Side-chain changes in a minibinder against a TonB C-terminal domain

Target, the C-terminal region of a Flavobacteriaceae TonB protein: MKYSVFTILLFFISISLSQDTISVDSQSTYPVYRGCDKDMTNEELKRCSKKKIMNFIKMSFDTGIADVALPLEKSTQFRLDFIINKKGKVEQVNAKANHRAIAIEAIRVTKRLPKFKKPGTENDEAVDTPFSMLMTIYF

Starting binder, 68 residues: MSPLERYLEILEYAAKNSKKKGKINLKNAIFEDSDELTDEELEEYFERFDEVVKKNPGWYSIRESDED

In silico complex, binder last:
């Protein structure tokens, strides 16, 4: 009975979707970096945190680093990725750049970021939160 | 041009010239974040960035455990 089997599969799919719709309404909060207002929206917290993290990296970057680079460039960009863990600590730092010295220094300074005031949450439970940022350096 | 288009042009230029080498000088460098991009634009930029890193030997992807 091809119709009967198809009907049973549709019934099970409907039940699964009903249970999953509850998870669609889950409440999430973004990590709160030092000096950012905990009552900001998630988008505001991202921007506030990104700005303050960029300033920390800028202030910490050793401008005396030397490596083989492209002297013809007026600017370069690097990407920074890390995890803000359930305790608000930065871990799993990855840097992508076209200059090895920039990537290594970016990791070094990012590992020195202070613990976030609050981690990200999902339904009031702490979760790991990925963080990515782009920085441009003008030589 | 839009900020996204400008950022993609910087990336394309760096990719084209990734094999040219010289010393960097950070003494007077100016650091800028990507505040001009929306989250969606930044995600589009990162897709292109990852392609450049993957395809070009002059680009580095370094994890904190690999820095030593």
């Amino acid at each position: 009975m091809k119709y009967s089997v198809f009907t049973i599969l549709l019934f099970f799919i409907s039940i699964s979707l009903s249970q999953d719709t509850i998870s669609v309404d889950s409440q999430s909060t973004y990590p709160v970096y030092r000096g950012c207002d905990k009552d900001m929206t998630n988008e505001e917290l991202k921007r506030c945190s990104k700005k303050k993290i960029m300033n920390f990296i800028k202030m910490s970057f050793d401008t005396g680093i030397a490596d083989v680079a492209l002297p013809l460039e007026k600017s370069t960009q690097f990407r920074l990725d890390f995890i803000i863990n359930k305790k608000g600590k930065v871990e799993q730092v990855n840097a992508k750049a076209n200059h090895r010295a920039i990537a290594i220094e970016a990791i070094r300074v990012t590992k020195r970021l202070p613990k976030f005031k609050k981690p990200g949450t999902e339904n009031d439970e702490a979760v790991d939160t990925p963080f990515s940022m782009l920085m441009t350096i003008y030589f | 041009m839009s900020p996204l288009e400008r950022y993609l042009e910087i990336l394309e230029y760096a990719a084209k010239n990734s094999k040219k080498k010289g010393k960097i000088n950070l003494k007077n460098a100016i650091f800028e974040d990507s505040d001009e991009l929306t989250d969606e634009e930044l995600e589009e930029y990162f897709e292109r960035f990852d392609e450049v890193v993957k395809k070009n030997p002059g680009w580095y992807s370094i994890r904190e455990s690999d820095e030593d």

The site spanned the target strands S75–R79, N94–A97 and S132–Y138, with neighboring loops and helices. The binder's first strand paired with target T136 and Y138, its second strand paired with target A95 and A97, and its two helices lay against the surface around target Q77 and L134. All structures and binding outcomes were computational predictions, unconfirmed by experiment. Each candidate was made from, and compared with, the current lead, initially the starting binder.

1. D50M, in the binder's second helix, was predicted to be severely damaging. The aspartate had formed salt bridges with target R79 and K96, whereas the methionine variant could not be placed reliably on the target. A neutral side chain cannot balance these basic residues, which probably explained the loss.

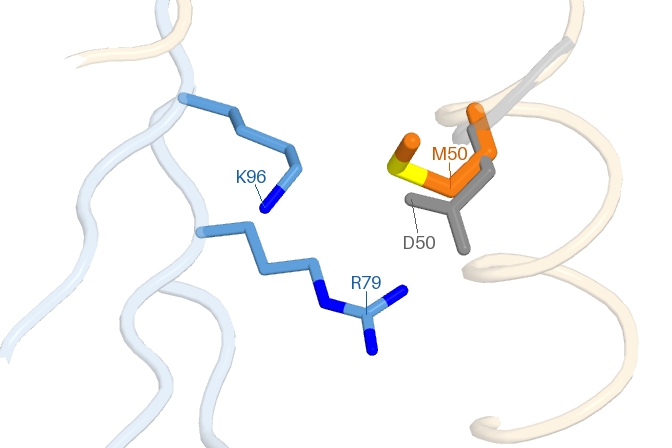
D50M near target R79 and K96, with the old side chain in gray, the new one in orange and target residues in blue. Dashes in these pictures mark polar contacts in a single prediction; the discussion ignores those that don't recur across predictions.

2. L26F with D50Y left the binder far less likely to bind, by the model. Loop residue L26 had rested against target F61, T63, I65 and F139, and D50 had paired with target R79 and K96. No dependable binding arrangement emerged. Removing the negative charge again may have been sufficient, so the effect of phenylalanine at position 26 remained unknown.

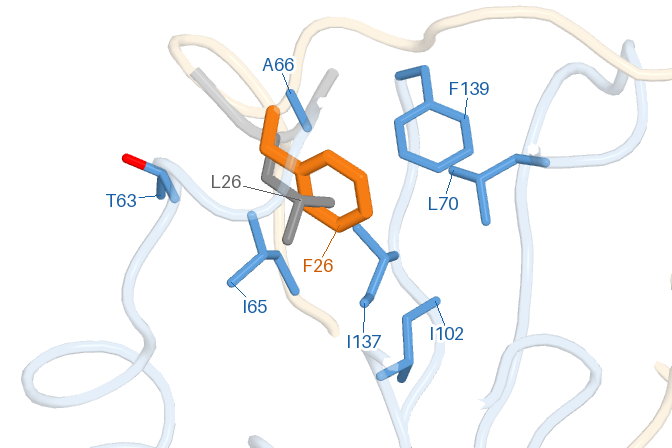
L26F near target T63, I65, I137 and F139.

3. With G22F, in the loop after the binder's first helix, predicted binding was essentially unchanged. The backbone hydrogen bond to target A69 persisted, and the new ring reached target P71, E73 and H99. The position evidently had room for a large side chain, but the added contact brought no clear benefit, and the change was not retained.

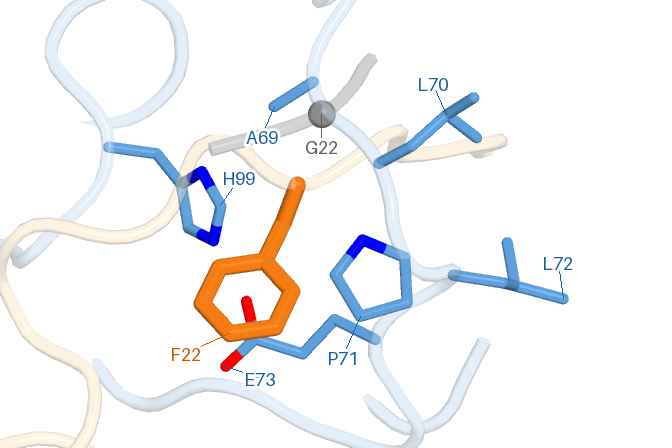
G22F beside target A69, P71, E73 and H99.

4. I24P together with Y60F was expected to enhance affinity. In the binder's loop, proline kept the isoleucine's contacts with target H99, I102 and F139, gave up target A69 and gained a backbone hydrogen bond with target D67. In the second strand, F60 reproduced the tyrosine's backbone pairing with target A97 and its contacts with target N98, H99 and R100, suggesting that the hydroxyl was dispensable. Binder I10 also gained contacts with target T76, T136 and Y138. Proline may have stiffened the loop, but neither change was tested alone. Both were carried forward in the new lead.

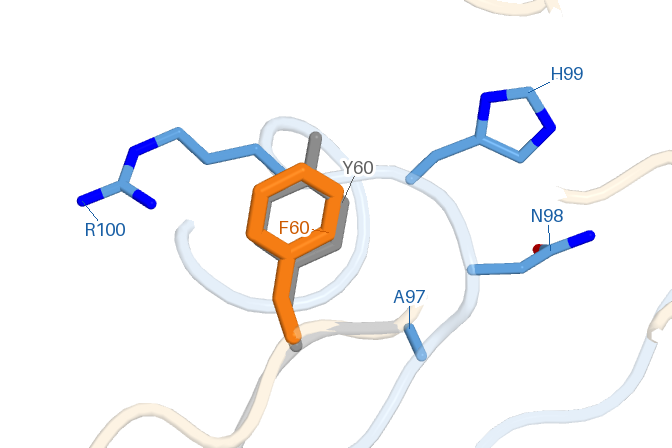
Y60F against target A97, N98, H99 and R100.

5. Predicted affinity was lower with the loop change N25H. Asparagine had only grazed target A66, D67, V68 and F139, and histidine made no persistent contact. Binder P24 gained target L70, but binder K23 lost target D67, I10 lost target T136, and Y13 lost its hydrogen bond to the backbone of target K74. The cost may therefore have come indirectly, through a shift in the loop and first helix.

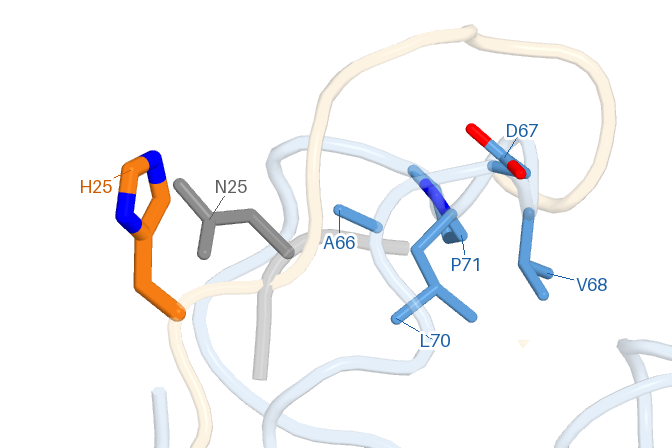
N25H near target A66, D67 and V68.

6. I62W, in the binder's second strand, was expected to reduce affinity sharply. Isoleucine had fitted against target R100, A103 and I107 while its backbone bonded to target N94 and A95. The tryptophan variant had no well-defined position on the target. Its indole was probably too bulky to fit beside the target helix with the strands still paired.

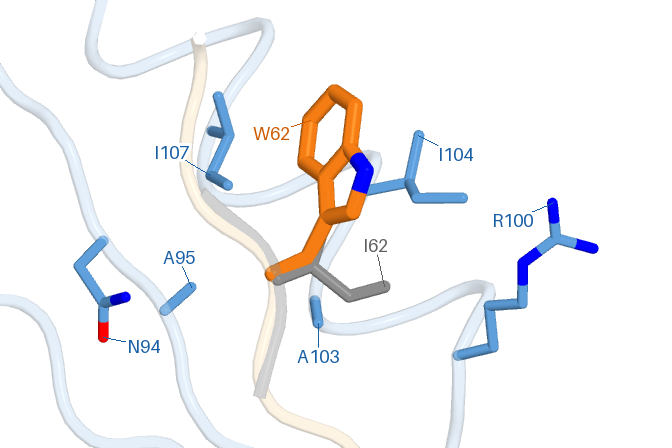
I62W among target N94, A95, R100, A103 and I107.

7. Predicted binding was reduced by D33V, just after the binder's first strand. Aspartate had touched target M54 and formed a salt bridge with target K58. Valine contacted target K50, M54 and M135, and binder S34 gained a backbone bond with target L134, but the salt bridge disappeared, along with first-helix hydrogen bonds to target Y138 and K74. In this lysine-rich region, extra nonpolar contact apparently did not repay the lost charge.

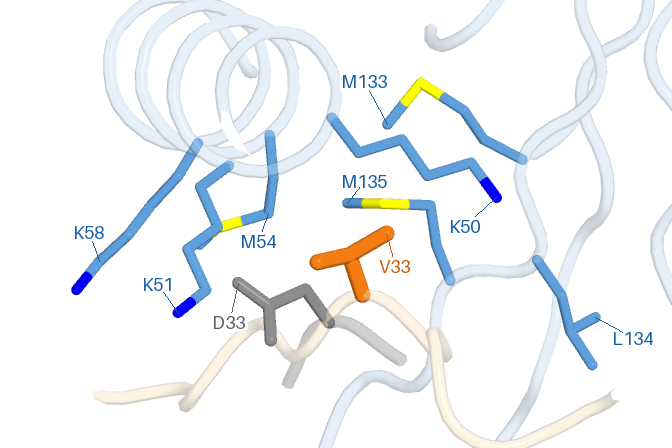
D33V near target K50, M54, K58 and M135.

8. The L11I candidate, altered in the first helix, was less likely to bind, by the model. Both side chains merely brushed target Q77. Elsewhere, binder W59 gained target K96 and binder K23 lost target D67. These contacts did not explain the result, although β-branched isoleucine generally suits helices less well than leucine.

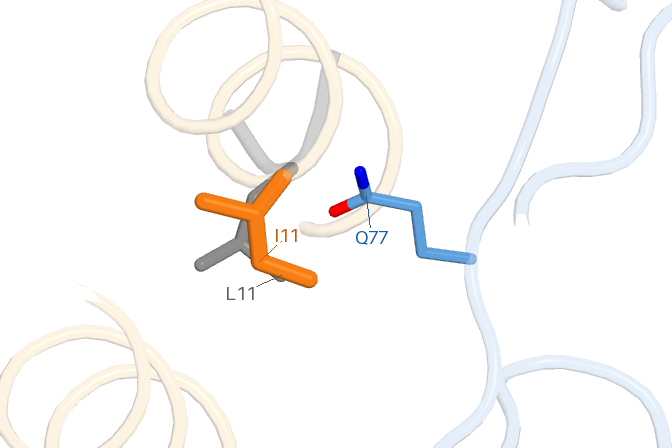
L11I beside target Q77.

9. F31Y, in the binder's first strand, was predicted to be damaging. Phenylalanine had nestled among target K58, F61, F78, M135 and I137, and tyrosine kept all but F78. Binder residues 21, 22 and 24 gained contacts around target A69 and L70, while binder I10 and Y13 lost interactions. The hydroxyl was probably a poor match for this largely nonpolar pocket.

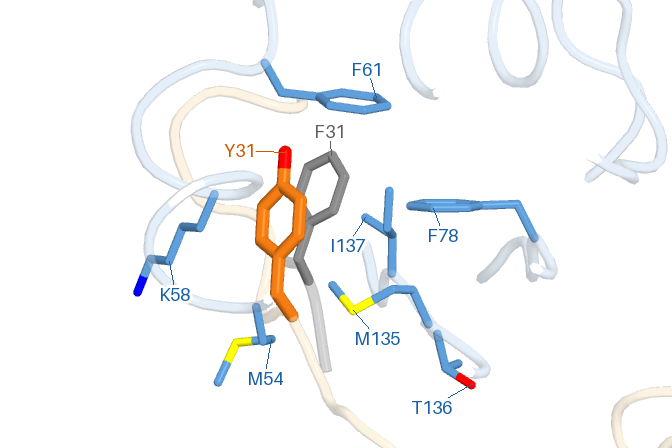
F31Y among target K58, F61, F78, M135 and I137.

10. F31I lowered predicted affinity. Isoleucine still touched target K58, F61 and M135 but no longer reached target F78 or I137, and binder R6 and I10 lost their interactions with target Y138. Together with the tyrosine result, this suggested that the pocket needed both the reach of an aromatic ring and a nonpolar tip.

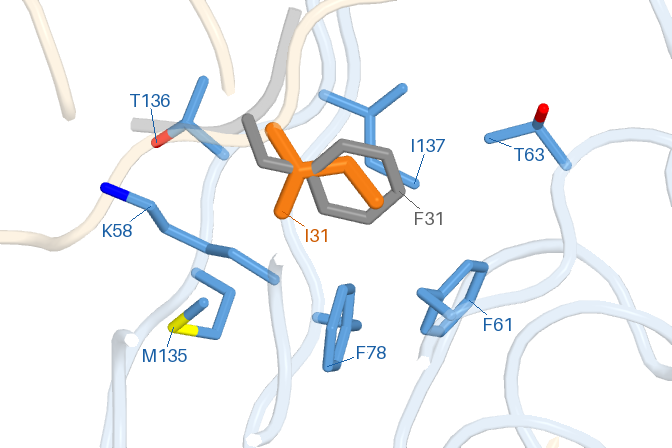
F31I among target K58, F61, F78, M135 and I137.

11. Combining E32S and F60N, one in each binder strand, reduced predicted binding. Serine kept the backbone pairing with target T136 and contact with target Y138, but lost the glutamate's hydrogen bond to Y138. Asparagine lost the phenylalanine's backbone pairing with target A97 and its contacts with target N98, H99 and R100, only skimming target A95 and K96. The disruption looked greater at position 60, but the contributions could not be separated.

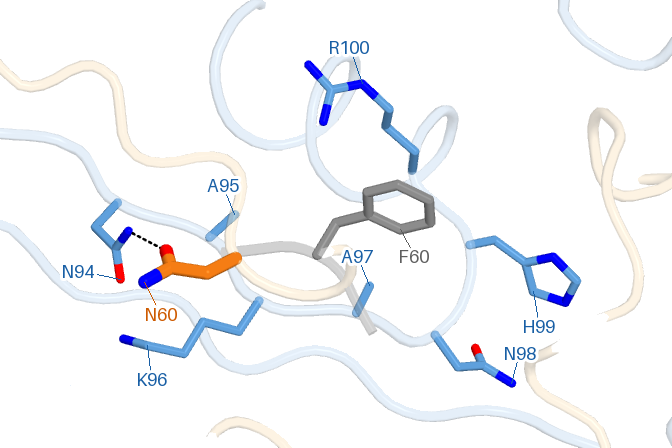
F60N near target A95–R100.

12. L11R was predicted to be highly damaging. The first-helix leucine had made only marginal contact with target Q77, yet the arginine variant yielded no trustworthy arrangement of the complex. Direct contacts could not account for this. Since isoleucine had also fared worse, leucine may have supported the binder's own fold or the seating of its helix.

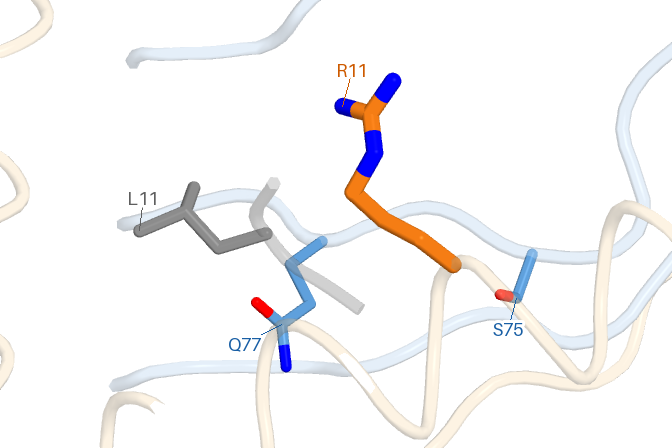
L11R near target S75 and Q77, with the variant superimposed on the earlier design's pose.

13. Y45V, in the binder's second helix, greatly improved predicted binding. Tyrosine had hydrogen-bonded to target Q77 and lain against Q77 and L134, whereas valine only just reached L134. Relative to the current lead, however, binder F49 gained contacts with target Q77 and L134, and binder F46 gained a backbone hydrogen bond to target R79. Removing the bulky ring plausibly let its helical neighbors settle against the target strands. This candidate became the lead.

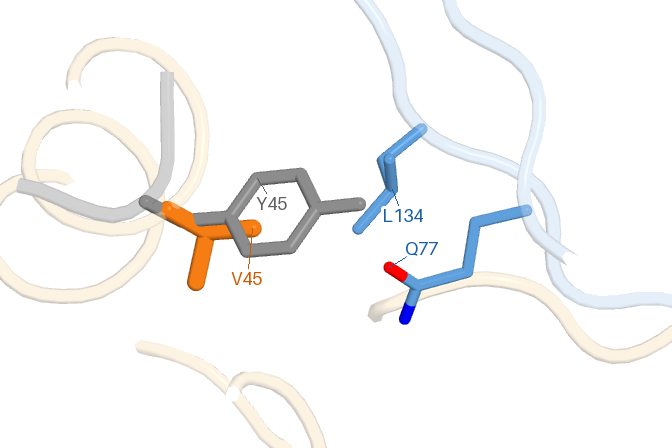
Y45V beside target Q77 and L134.

14. With K27N and F49N, the binder was much less likely to bind, by the model. Loop residue K27 had scarcely touched target T63, but F49 had covered target Q77, F78, R79, K96 and L134. The binder adopted a different orientation, with N49 against target M59 and N27 faintly contacting target S60 and D62. Loss of the central aromatic side chain was the likelier cause, although neither change was isolated.

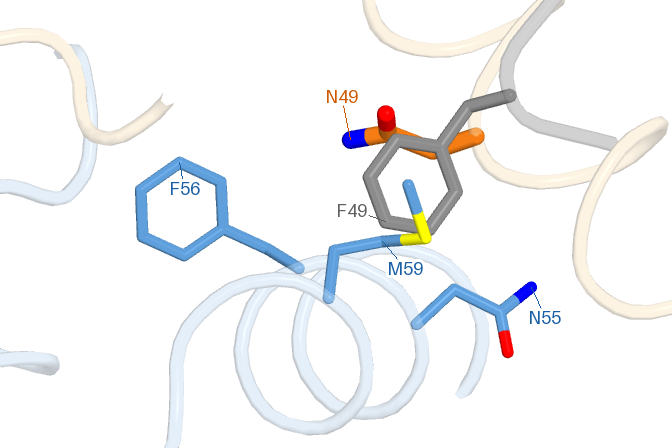
F49N near target N55, F56 and M59, with the old binder superimposed on the new pose.

15. The pair N25H and I62V was expected to reduce affinity. Binder N25, which in this lead contacted target P71, gave way to a histidine with only glancing contacts around target A66–A69 and F139. Valine preserved the isoleucine's backbone bonds to target N94 and A95 and its contacts with target A103 and I107. Because N25H had been unfavorable alone, the result did not establish any penalty for valine.

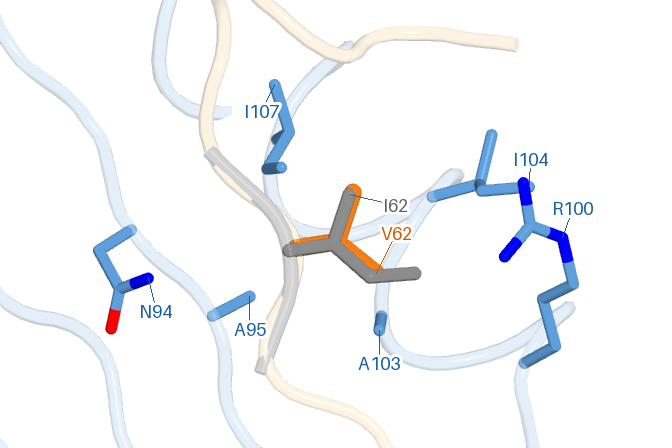
I62V near target N94, A95, A103 and I107.

16. Y7H, in the binder's first helix, was predicted to be advantageous. Tyrosine had leaned on target L134, whereas histidine hydrogen-bonded to target Q77. Binder N25 also lost its contact with target P71. The smaller polar ring may have suited the glutamine, which had lost a hydrogen-bonding partner with Y45V. The change was carried forward in the new lead.

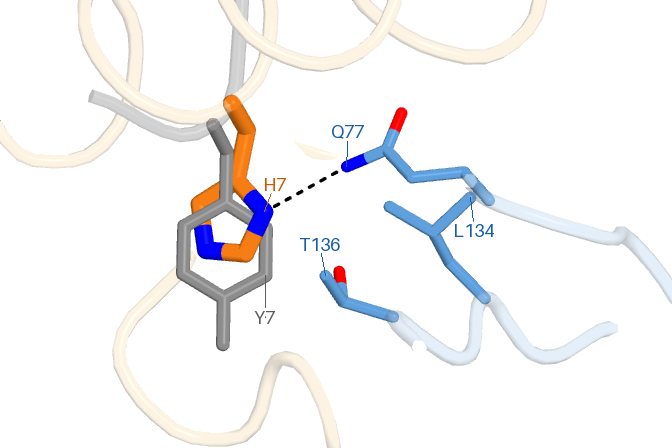
Y7H near target Q77, L134 and T136.

17. Predicted affinity fell when N25H was combined with F31I. Histidine contacted target V68, which asparagine had only brushed. Isoleucine kept target K58 and F61 but lost the phenylalanine's contacts with target F78, M135 and I137, and neighboring binder E32 lost its hydrogen bond to target Y138. Each change had been unfavorable alone in an earlier lead, so both may have contributed.

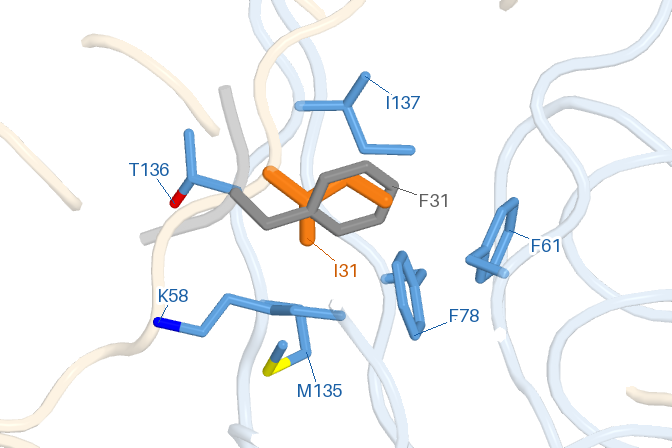
F31I among target K58, F61, F78, M135 and I137.

18. I30H with E32S, both in the binder's first strand, reduced predicted binding. Backbone pairing with target Y138 and T136 survived, and histidine added side-chain contact with Y138. Serine, however, lost both the hydrogen bond and the side-chain contact that glutamate had made with Y138. Both E32S candidates lacked this bond and fared worse, which suggested a role for it, although each carried a second change.

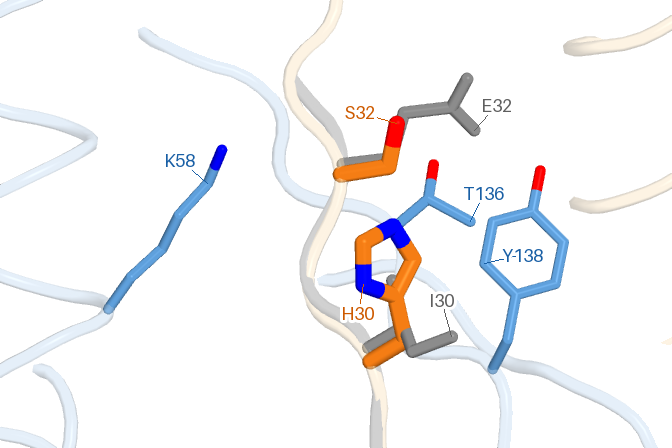
I30H and E32S near target K58, T136 and Y138.

The best design overall was candidate 16, carrying Y7H, I24P, Y45V and Y60F. Its interface was modelled with confidence, and its predicted binding was much better than that of the starting binder.

Final binder: MSPLERHLEILEYAAKNSKKKGKPNLKNAIFEDSDELTDEELEEVFERFDEVVKKNPGWFSIRESDED

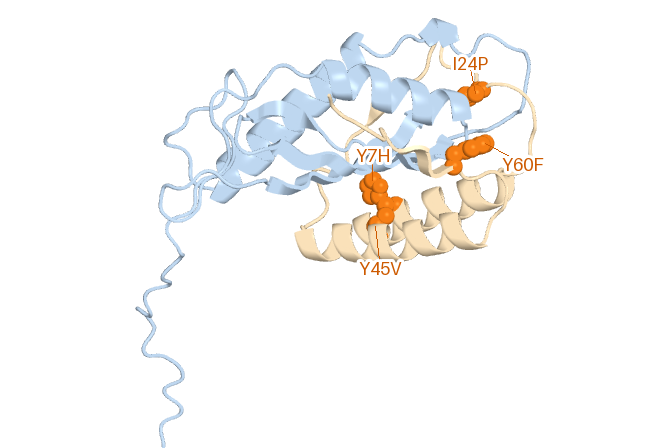
The whole final complex, with the target in pale blue, the binder in pale orange and side chains differing from the start as orange spheres.

Overall, the predictions favored a binder that paired its backbone with both target T136–Y138 and target V93–A97. On the first binder strand, they favored phenylalanine at 31 for the pocket around target F78, M135 and I137, and probably glutamate at 32 for target Y138. On the second, the preferred designs had an aromatic ring at 60 against target N98–R100 and a compact aliphatic residue at 62 against target A103 and I107. P24 and L26 covered the nonpolar surface around target F139. Acidic residues were favored at 50, facing target R79 and K96, and at 33, near target K58. Around target Q77 and L134, the best arrangement combined F46 and F49 with a small valine at 45 and a hydrogen-bonding histidine at 7.

The predictions argued against removing those negative charges, placing tryptophan at 62, using tyrosine or isoleucine at 31 and, less certainly, putting small polar residues at 49 or 60. They also favored keeping L11 and N25 despite their sparse contact with the target, while added bulk at 22 offered no clear gain.